# Nanobody substitutions against a helix-turn-helix transcriptional regulator

The target, a helix-turn-helix transcriptional regulator from Actinomycetes: MDESSPTKRGAHFTTPSLGELFREARRSAGLSAQSVAEASGLSIDTVRSIESGRTVSPAFTTVARLASVLEMSLDRMSEAAQVDERDS

The starting nanobody binder, numbered sequentially along its chain: QVQLVESGGGLVQPGGSLRLSCAASGSIDFIYTMGWYRQAPGEQRESVASMNPVGSPKYADSVKGRFTISRDNAKNTVALQMNSLKPEDTAVYYCHADIETDDGDGDYWGQGTQVTVSS

In silico complex, binder last:
Amino acid sequence: MDESSPTKRGAHFTTPSLGELFREARRSAGLSAQSVAEASGLSIDTVRSIESGRTVSPAFTTVARLASVLEMSLDRMSEAAQVDERDS
Amino acid sequence: QVQLVESGGGLVQPGGSLRLSCAASGSIDFIYTMGWYRQAPGEQRESVASMNPVGSPKYADSVKGRFTISRDNAKNTVALQMNSLKPEDTAVYYCHADIETDDGDGDYWGQGTQVTVSS
Repeated sequence: MDESSPTKRGAHFTTPSLGELFREARRSAGLSAQSVAEASGLSIDTVRSIESGRTVSPAFTTVARLASVLEMSLDRMSEAAQVDERDS
Repeated sequence: QVQLVESGGGLVQPGGSLRLSCAASGSIDFIYTMGWYRQAPGEQRESVASMNPVGSPKYADSVKGRFTISRDNAKNTVALQMNSLKPEDTAVYYCHADIETDDGDGDYWGQGTQVTVSS
């Protein structure tokens, strides 16, 4: 019995960046970048820039719009930030 | 359609070096993370290294200081320079890319390339 599953990064010990967290949330929800941009009132380039890491420090209101559309957990985002701070 | 084409695997002595390369081609709207995974017989598949589009790398603890990931966004390529290779690095290495296309987003994988470190 050999189950060839796609990569599961959520249980791996690598802490995702904020952009990676948004990207993974959007993919898990099955939403296109275009539909998320429309629902959040952002341009598709803004969504891609945040998810790719091109926008290093997005405005809080931008993050809040994306998190709301993607129904992201504030605990998950706060936990990632705390882990990064402790490791430095 | 999107394809990942790998090269660079092979047999090497302990302490040796090897460079893996992977190029993505096809109808690509955007490439997010590119990277490398590996799987040894009887082991779980694991992430080895990844790099986001702006060049920020991540490494598994077991390869830090020995492996270096690099990415060329103009060519849609990712490479893994593997130095100070150990028998424990023996595995099939898979290129991975998170790619956006007109039909939606997807994970794409290379065919896998064998790396064998043997004395």

All structures and binding effects here are computed predictions, not measurements.

## Design 1: D29A

The binder's D29, in CDR1, only grazes target R48. Given D29A, the binder is predicted to bind about as well as before. Alanine grazes R48 too, which suggests that the acid contributes little despite the nearby positive charge. The starting sequence remains the running best.

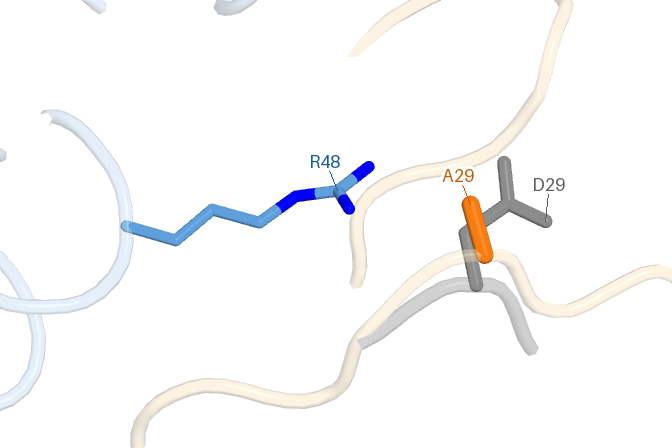
D29A beside target R48, with the old side chain in gray, the new one in orange and target residues in blue. Dashes in these pictures mark polar contacts in a single prediction; the description keeps to bonds found in a majority of the models.

## Design 2: Y32M+V54L+G106T

In the binder, Y32 (CDR1) rests against target R23, E51 and S52 and hydrogen-bonds to E51. V54 (CDR2) lies against target G53 and R54, and G106 (CDR3) brushes target R27. Modeling places Y32M+V54L+G106T below the running best. No reliable pose emerges. Methionine lacks tyrosine's ring and hydroxyl, a plausible cost, but any of the three substitutions could be responsible.

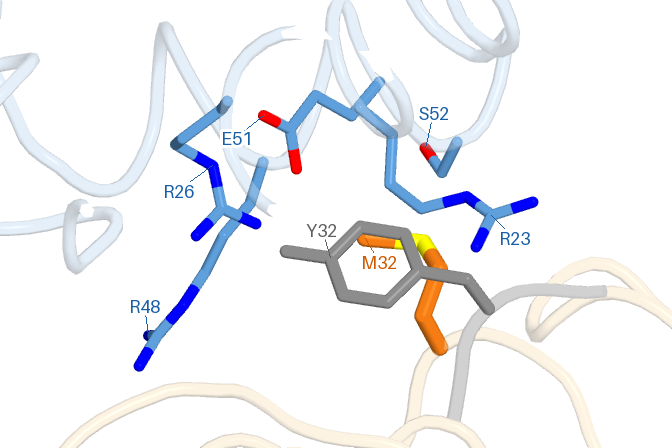
Y32M with target R23, R26, R48, E51 and S52.

## Design 3: V54F+D98T+E100Y

This design changes V54 along with two CDR3 acids: D98, which forms salt bridges with target R23 and R27, and E100, which pairs with target R48. Once V54F+D98T+E100Y is made, the predicted interaction weakens. The binder's placement is again uncertain. Removing two negative charges opposite an arginine-rich surface probably hurts, though the phenylalanine may share the blame.

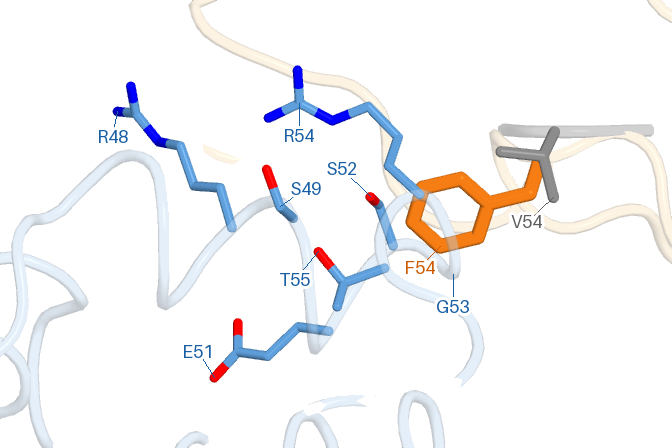
V54F laid onto the earlier design's pose, near target S52, G53 and R54.

## Design 4: P53Y

The binder's P53, in CDR2, sits against target S52. Following P53Y, predicted affinity increases. The pose shifts, and tyrosine contacts both S52 and the target's loop residue R54. An aromatic ring offers a broad face to an arginine side chain, and replacing proline also frees the backbone, so either effect could help. P53Y is carried forward.

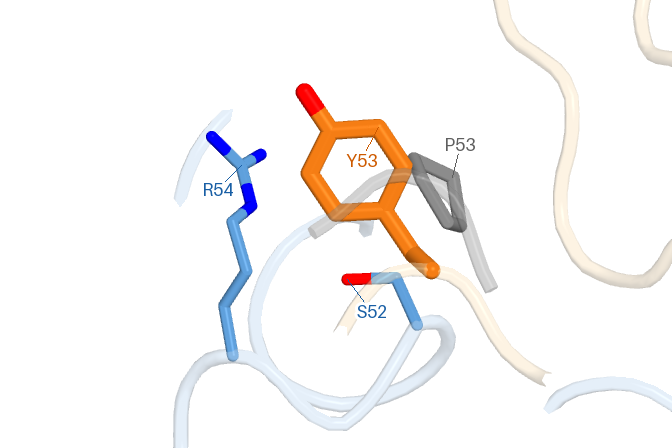
P53Y with target S52 and R54.

## Design 5: V54Y

Next to the new tyrosine, binder V54 still lies against target G53 and R54. The computed verdict on V54Y is unfavorable. Y54 reaches target S49, S52 and R54, but the binder moves. Although it gains some contacts elsewhere, its Y53 loses both S52 and R54, and its F30 loses S52. The second ring appears to displace the first, and it is not kept.

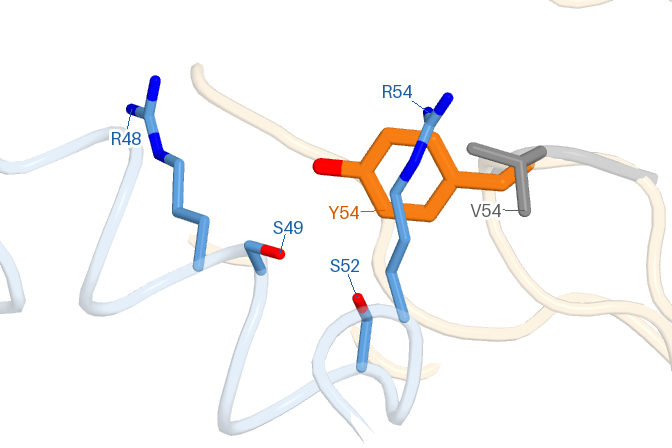
V54Y near target R48, S49, S52 and R54, with the old binder laid onto the new pose.

## Design 6: Y32L+I99V

Binder Y32 now hydrogen-bonds to target R26 as well as E51, while resting against R23, E51 and S52. I99, in CDR3, only skims target R23. Modeling suggests that with Y32L+I99V the binder loses a great deal of affinity. There is no dependable pose to inspect. Leucine cannot make tyrosine's hydrogen bonds, making it the likelier culprit, although I99V might also disturb the shape of CDR3.

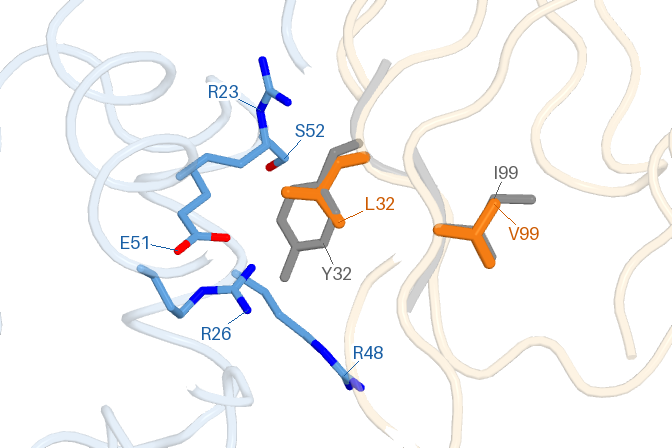
Y32L+I99V with target R23, R26, R48, E51 and S52.

## Design 7: N52L

The binder's N52, in CDR2, makes only glancing contact with target S52. Given N52L, the binder is predicted to bind less well. Leucine settles against target E20 and S52, and binder V54 gains a backbone hydrogen bond to S52, so the contacts do not explain the loss. Possibly a large hydrophobic group is unwelcome beside the charged E20. N52 stays.

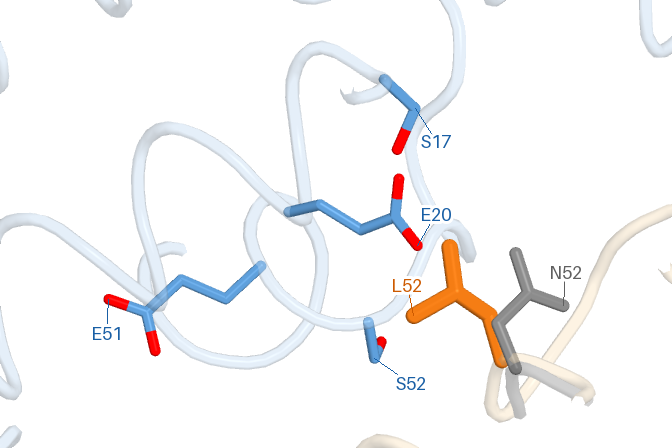
N52L with target S17, E20, E51 and S52.

## Design 8: V54G

Binder V54 meets target G53 and R54, where a loop follows the helix bearing S52. Modeling places V54G above the running best. The binder's G54 and Y53 both form backbone hydrogen bonds with the backbone of target S52, its N52 closes in on S52, and its Y32 reaches target R48. Removing the side chain probably lets CDR2 approach the helix end more closely, consistent with tyrosine faring poorly here. V54G is carried forward.

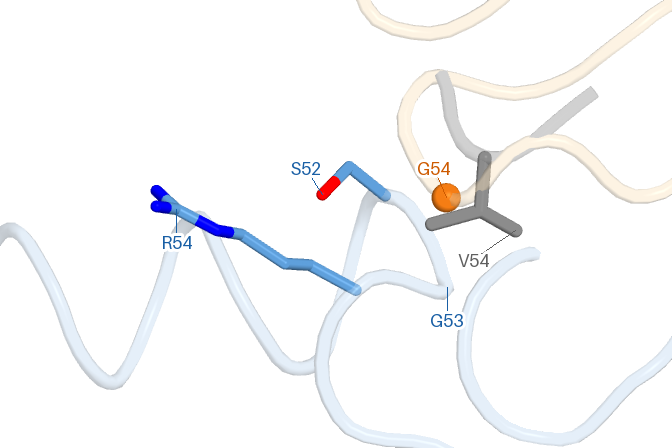
V54G with target S52, G53 and R54.

## Design 9: Y53P+S56K+P57K

Binder Y53 contacts target S52 and R54 and has a backbone hydrogen bond to S52. Further along CDR2, S56 and P57 brush the target's terminal S88. Once Y53P+S56K+P57K is made, the modeled interaction weakens. Proline still touches S52 and R54, but the hydrogen bond is gone, and neither lysine finds a stable partner. Proline has no backbone NH to donate, which may matter, though the lysines could also contribute.

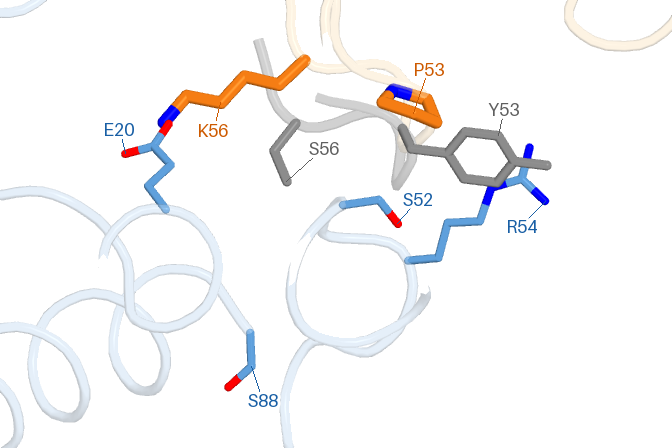
Y53P and S56K with target E20, S52, R54 and S88.

## Design 10: S56L+P57T

Binder S56 and P57 have only their faint contact with target S88. Following S56L+P57T, predicted affinity increases. Leucine merely skims target S17 and threonine has no consistent partner, so direct contacts do not account for the gain. Replacing proline may let CDR2 take a more suitable shape, but the two effects cannot be separated. Both substitutions are carried forward.

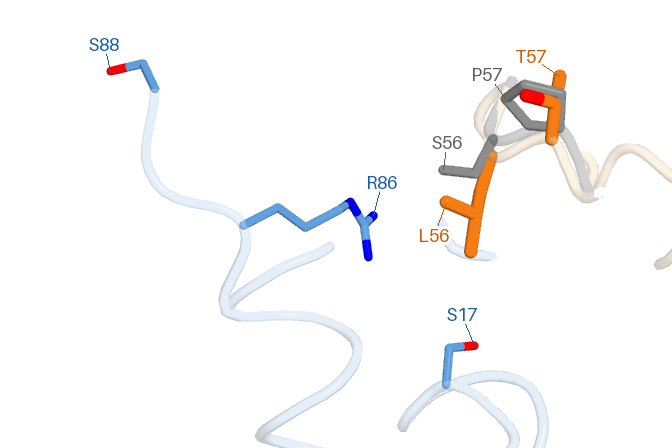
S56L+P57T with target S17, R86 and S88.

## Design 11: Y53T+L56F+G106S

In the binder, Y53 lies against target S52 and R54, L56 skims target S17, and G106 brushes target R23 and R27. The computed verdict on Y53T+L56F+G106S is unfavorable. Threonine keeps tyrosine's partners and backbone hydrogen bond, phenylalanine reaches target E85, R86 and S88, and serine grazes R27. Meanwhile, binder E100 loses a salt bridge to target R26. That loss, or the smaller surface at position 53, may outweigh the added contacts.

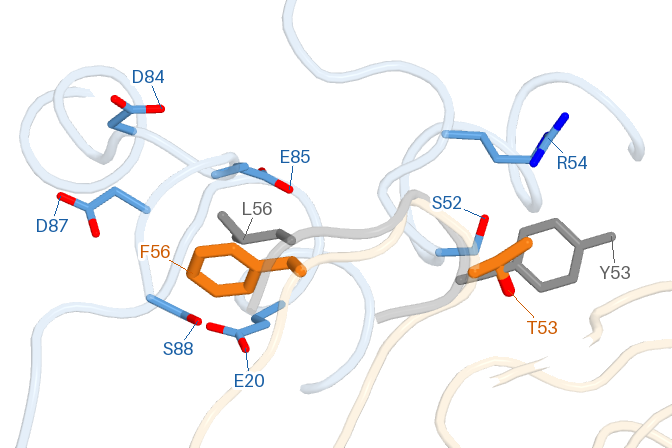
L56F and Y53T with target E20, S52, R54 and tail residues including E85 and S88.

## Design 12: F30D+G54N+I99V

Binder F30, in CDR1, rests on target R48 and S52. G54 bonds to the backbone of S52, and I99 skims target R23. Modeling suggests that with F30D+G54N+I99V the binder loses much of its affinity. No trustworthy pose is found. Asparagine may crowd the close approach that glycine allows, and aspartate removes a hydrophobic surface. I99V also featured in the large predicted loss of design 6, so it cannot be assumed harmless.

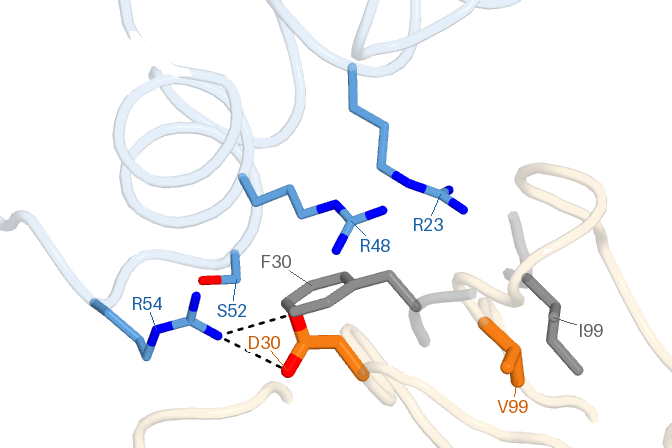
F30D and I99V with target R23, R48, S52 and R54.

## Design 13: L56K

The binder's L56 makes only light contact with target S17. Given L56K, the binder is expected to bind less well. Lysine forms a salt bridge with D87 in the target's C-terminal tail, and the pose shifts. An exposed ion pair with a probably flexible tail may be worth too little to pay for that rearrangement. L56 stays.

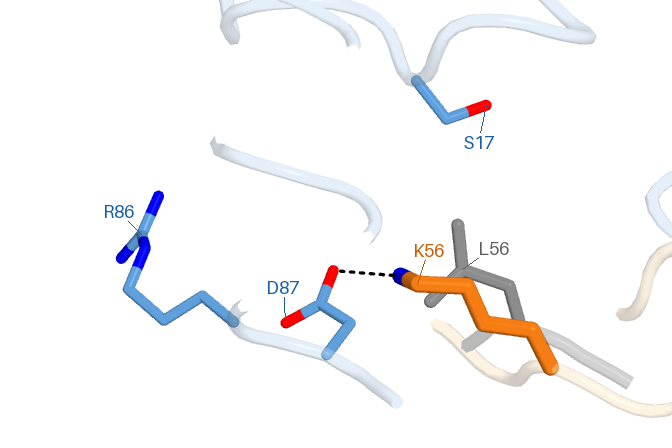
L56K with target S17, R86 and D87.

## Design 14: Y53P+G54V+L56S

These substitutions restore three starting residues in CDR2. Binder Y53 and G54 both hydrogen-bond to the backbone of target S52, and L56 skims target S17. Modeling places Y53P+G54V+L56S far below the running best. Proline touches only S52, valine returns to target G53 and R54, and serine has no lasting partner. Both backbone bonds disappear, as does one that binder N52 had been making to S52. This supports the inference that CDR2's close fit around S52 matters.

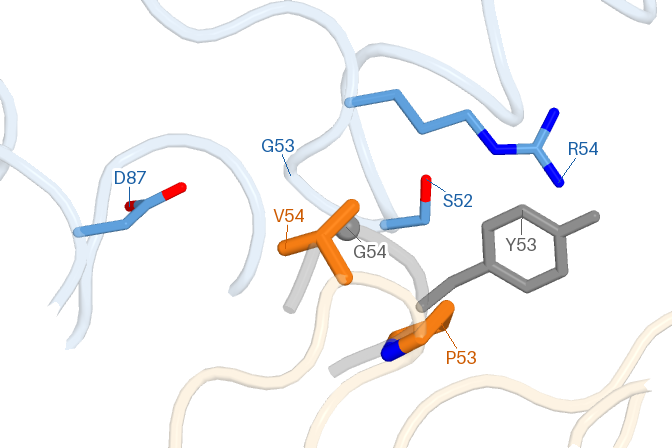
G54V and Y53P with target S52, G53, R54 and D87.

## Design 15: K58R

Binder K58, in CDR2, forms a salt bridge with target E20 and leans on target F13. Once K58R is made, the predicted interaction strengthens. Arginine keeps the E20 bridge, rests against target T14 and hydrogen-bonds to the backbone of target T15. Its guanidinium group can donate hydrogen bonds in several directions, which probably lets it engage the helix and the preceding loop together. K58R is carried forward.

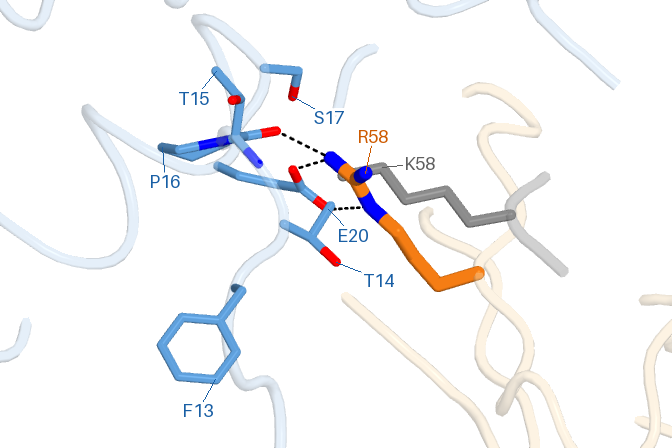
K58R with target F13, T14, T15 and E20.

## Design 16: D29V+F30I+N52T

In the binder, D29 grazes target R48, F30 rests on R48 and S52, and N52 lies against target S52 and hydrogen-bonds to its backbone. Following D29V+F30I+N52T, predicted affinity increases, and all three are carried forward.

Valine now sits against R48, isoleucine only brushes target R48, S52 and R54, and threonine meets target E20. Binder Y53 gives up its backbone bond to S52, while L56 and T57 gain hydrogen bonds to target E85 and D87, respectively. Threonine, smaller and more polar than the leucine tried earlier, may suit E20 better and help CDR2 meet the tail, but no single substitution can take the credit.

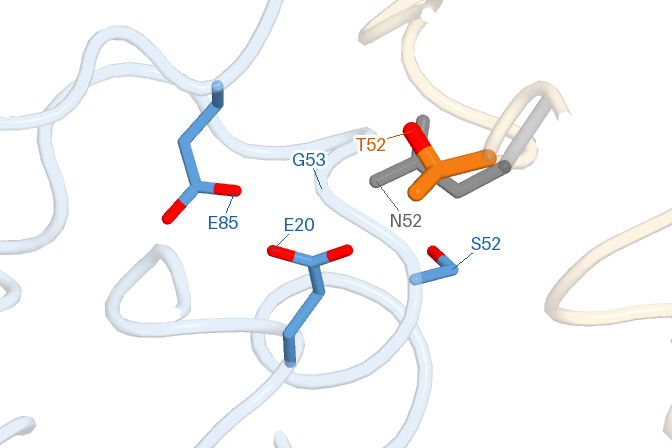
N52T with target E20, S52, G53 and E85.

## Design 17: D107N

Binder D107, in CDR3, forms a salt bridge with target R27 and lies against target K8. The computed verdict on D107N is unfavorable. Asparagine only brushes R27 and target S4, S5 and P6, and binder T57 loses part of its contact with target D87. Because asparagine is nearly the same shape as aspartate, the missing charge is the most likely cause. D107 stays.

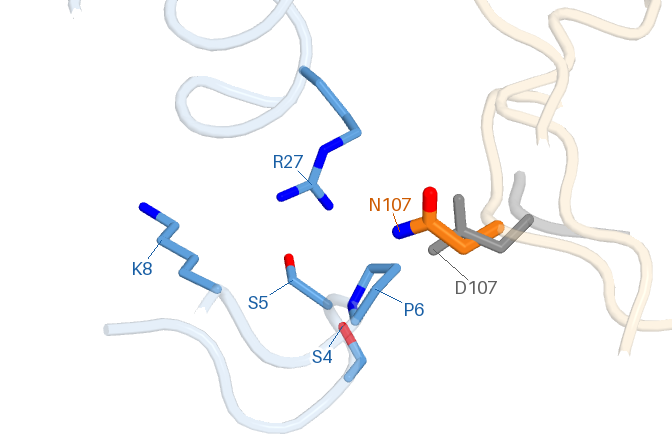
D107N with target S4, S5, P6, K8 and R27.

## The best design

The best overall is design 16, which carries D29V+F30I+N52T+P53Y+V54G+S56L+P57T+K58R. It is predicted to bind far better than the starting nanobody, and its interface is modeled with confidence.

Its sequence: QVQLVESGGGLVQPGGSLRLSCAASGSIVIIYTMGWYRQAPGEQRESVASMTYGGLTRYADSVKGRFTISRDNAKNTVALQMNSLKPEDTAVYYCHADIETDDGDGDYWGQGTQVTVSS

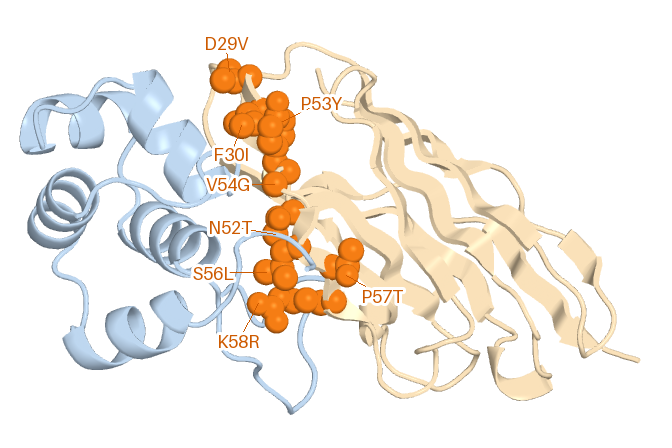
The whole final complex, with the target in pale blue, the binder in pale orange and side chains that differ from the start as orange spheres.

## What this target wants from a binder

The predictions favor an acidic CDR3 facing the target's helical arginines. Binder D98 pairs with R23 and R27, E100 with R26 and R48, D105 with R23 and R26, and D107 with R27. Only D107 is tested alone, but both designs that remove any of these charges fare worse.

In CDR1, they favor keeping Y32, whose ring lies against target R23, E51 and S52 and which hydrogen-bonds to R26. Position 29 needs no acid, and valine and isoleucine are accommodated at 29 and 30.

In CDR2, the best-supported choices are tyrosine at 53 against target S52 and R54, glycine at 54 for a backbone bond to S52, and arginine at 58 to link target E20 with T14 and T15. Threonine at 52, leucine at 56 and threonine at 57 are favored as parts of combinations, with binder residues 55 to 57 hydrogen-bonding to the target's tail at E85 and D87.

The predictions argue against bulk at binder position 54, leucine at 52, proline at 53, lysine at 56, neutralizing the CDR3 acids and, less directly, replacing Y32 with an aliphatic residue. They favor preserving the charge pairs and the close backbone fit at target S52 over simply adding contacts.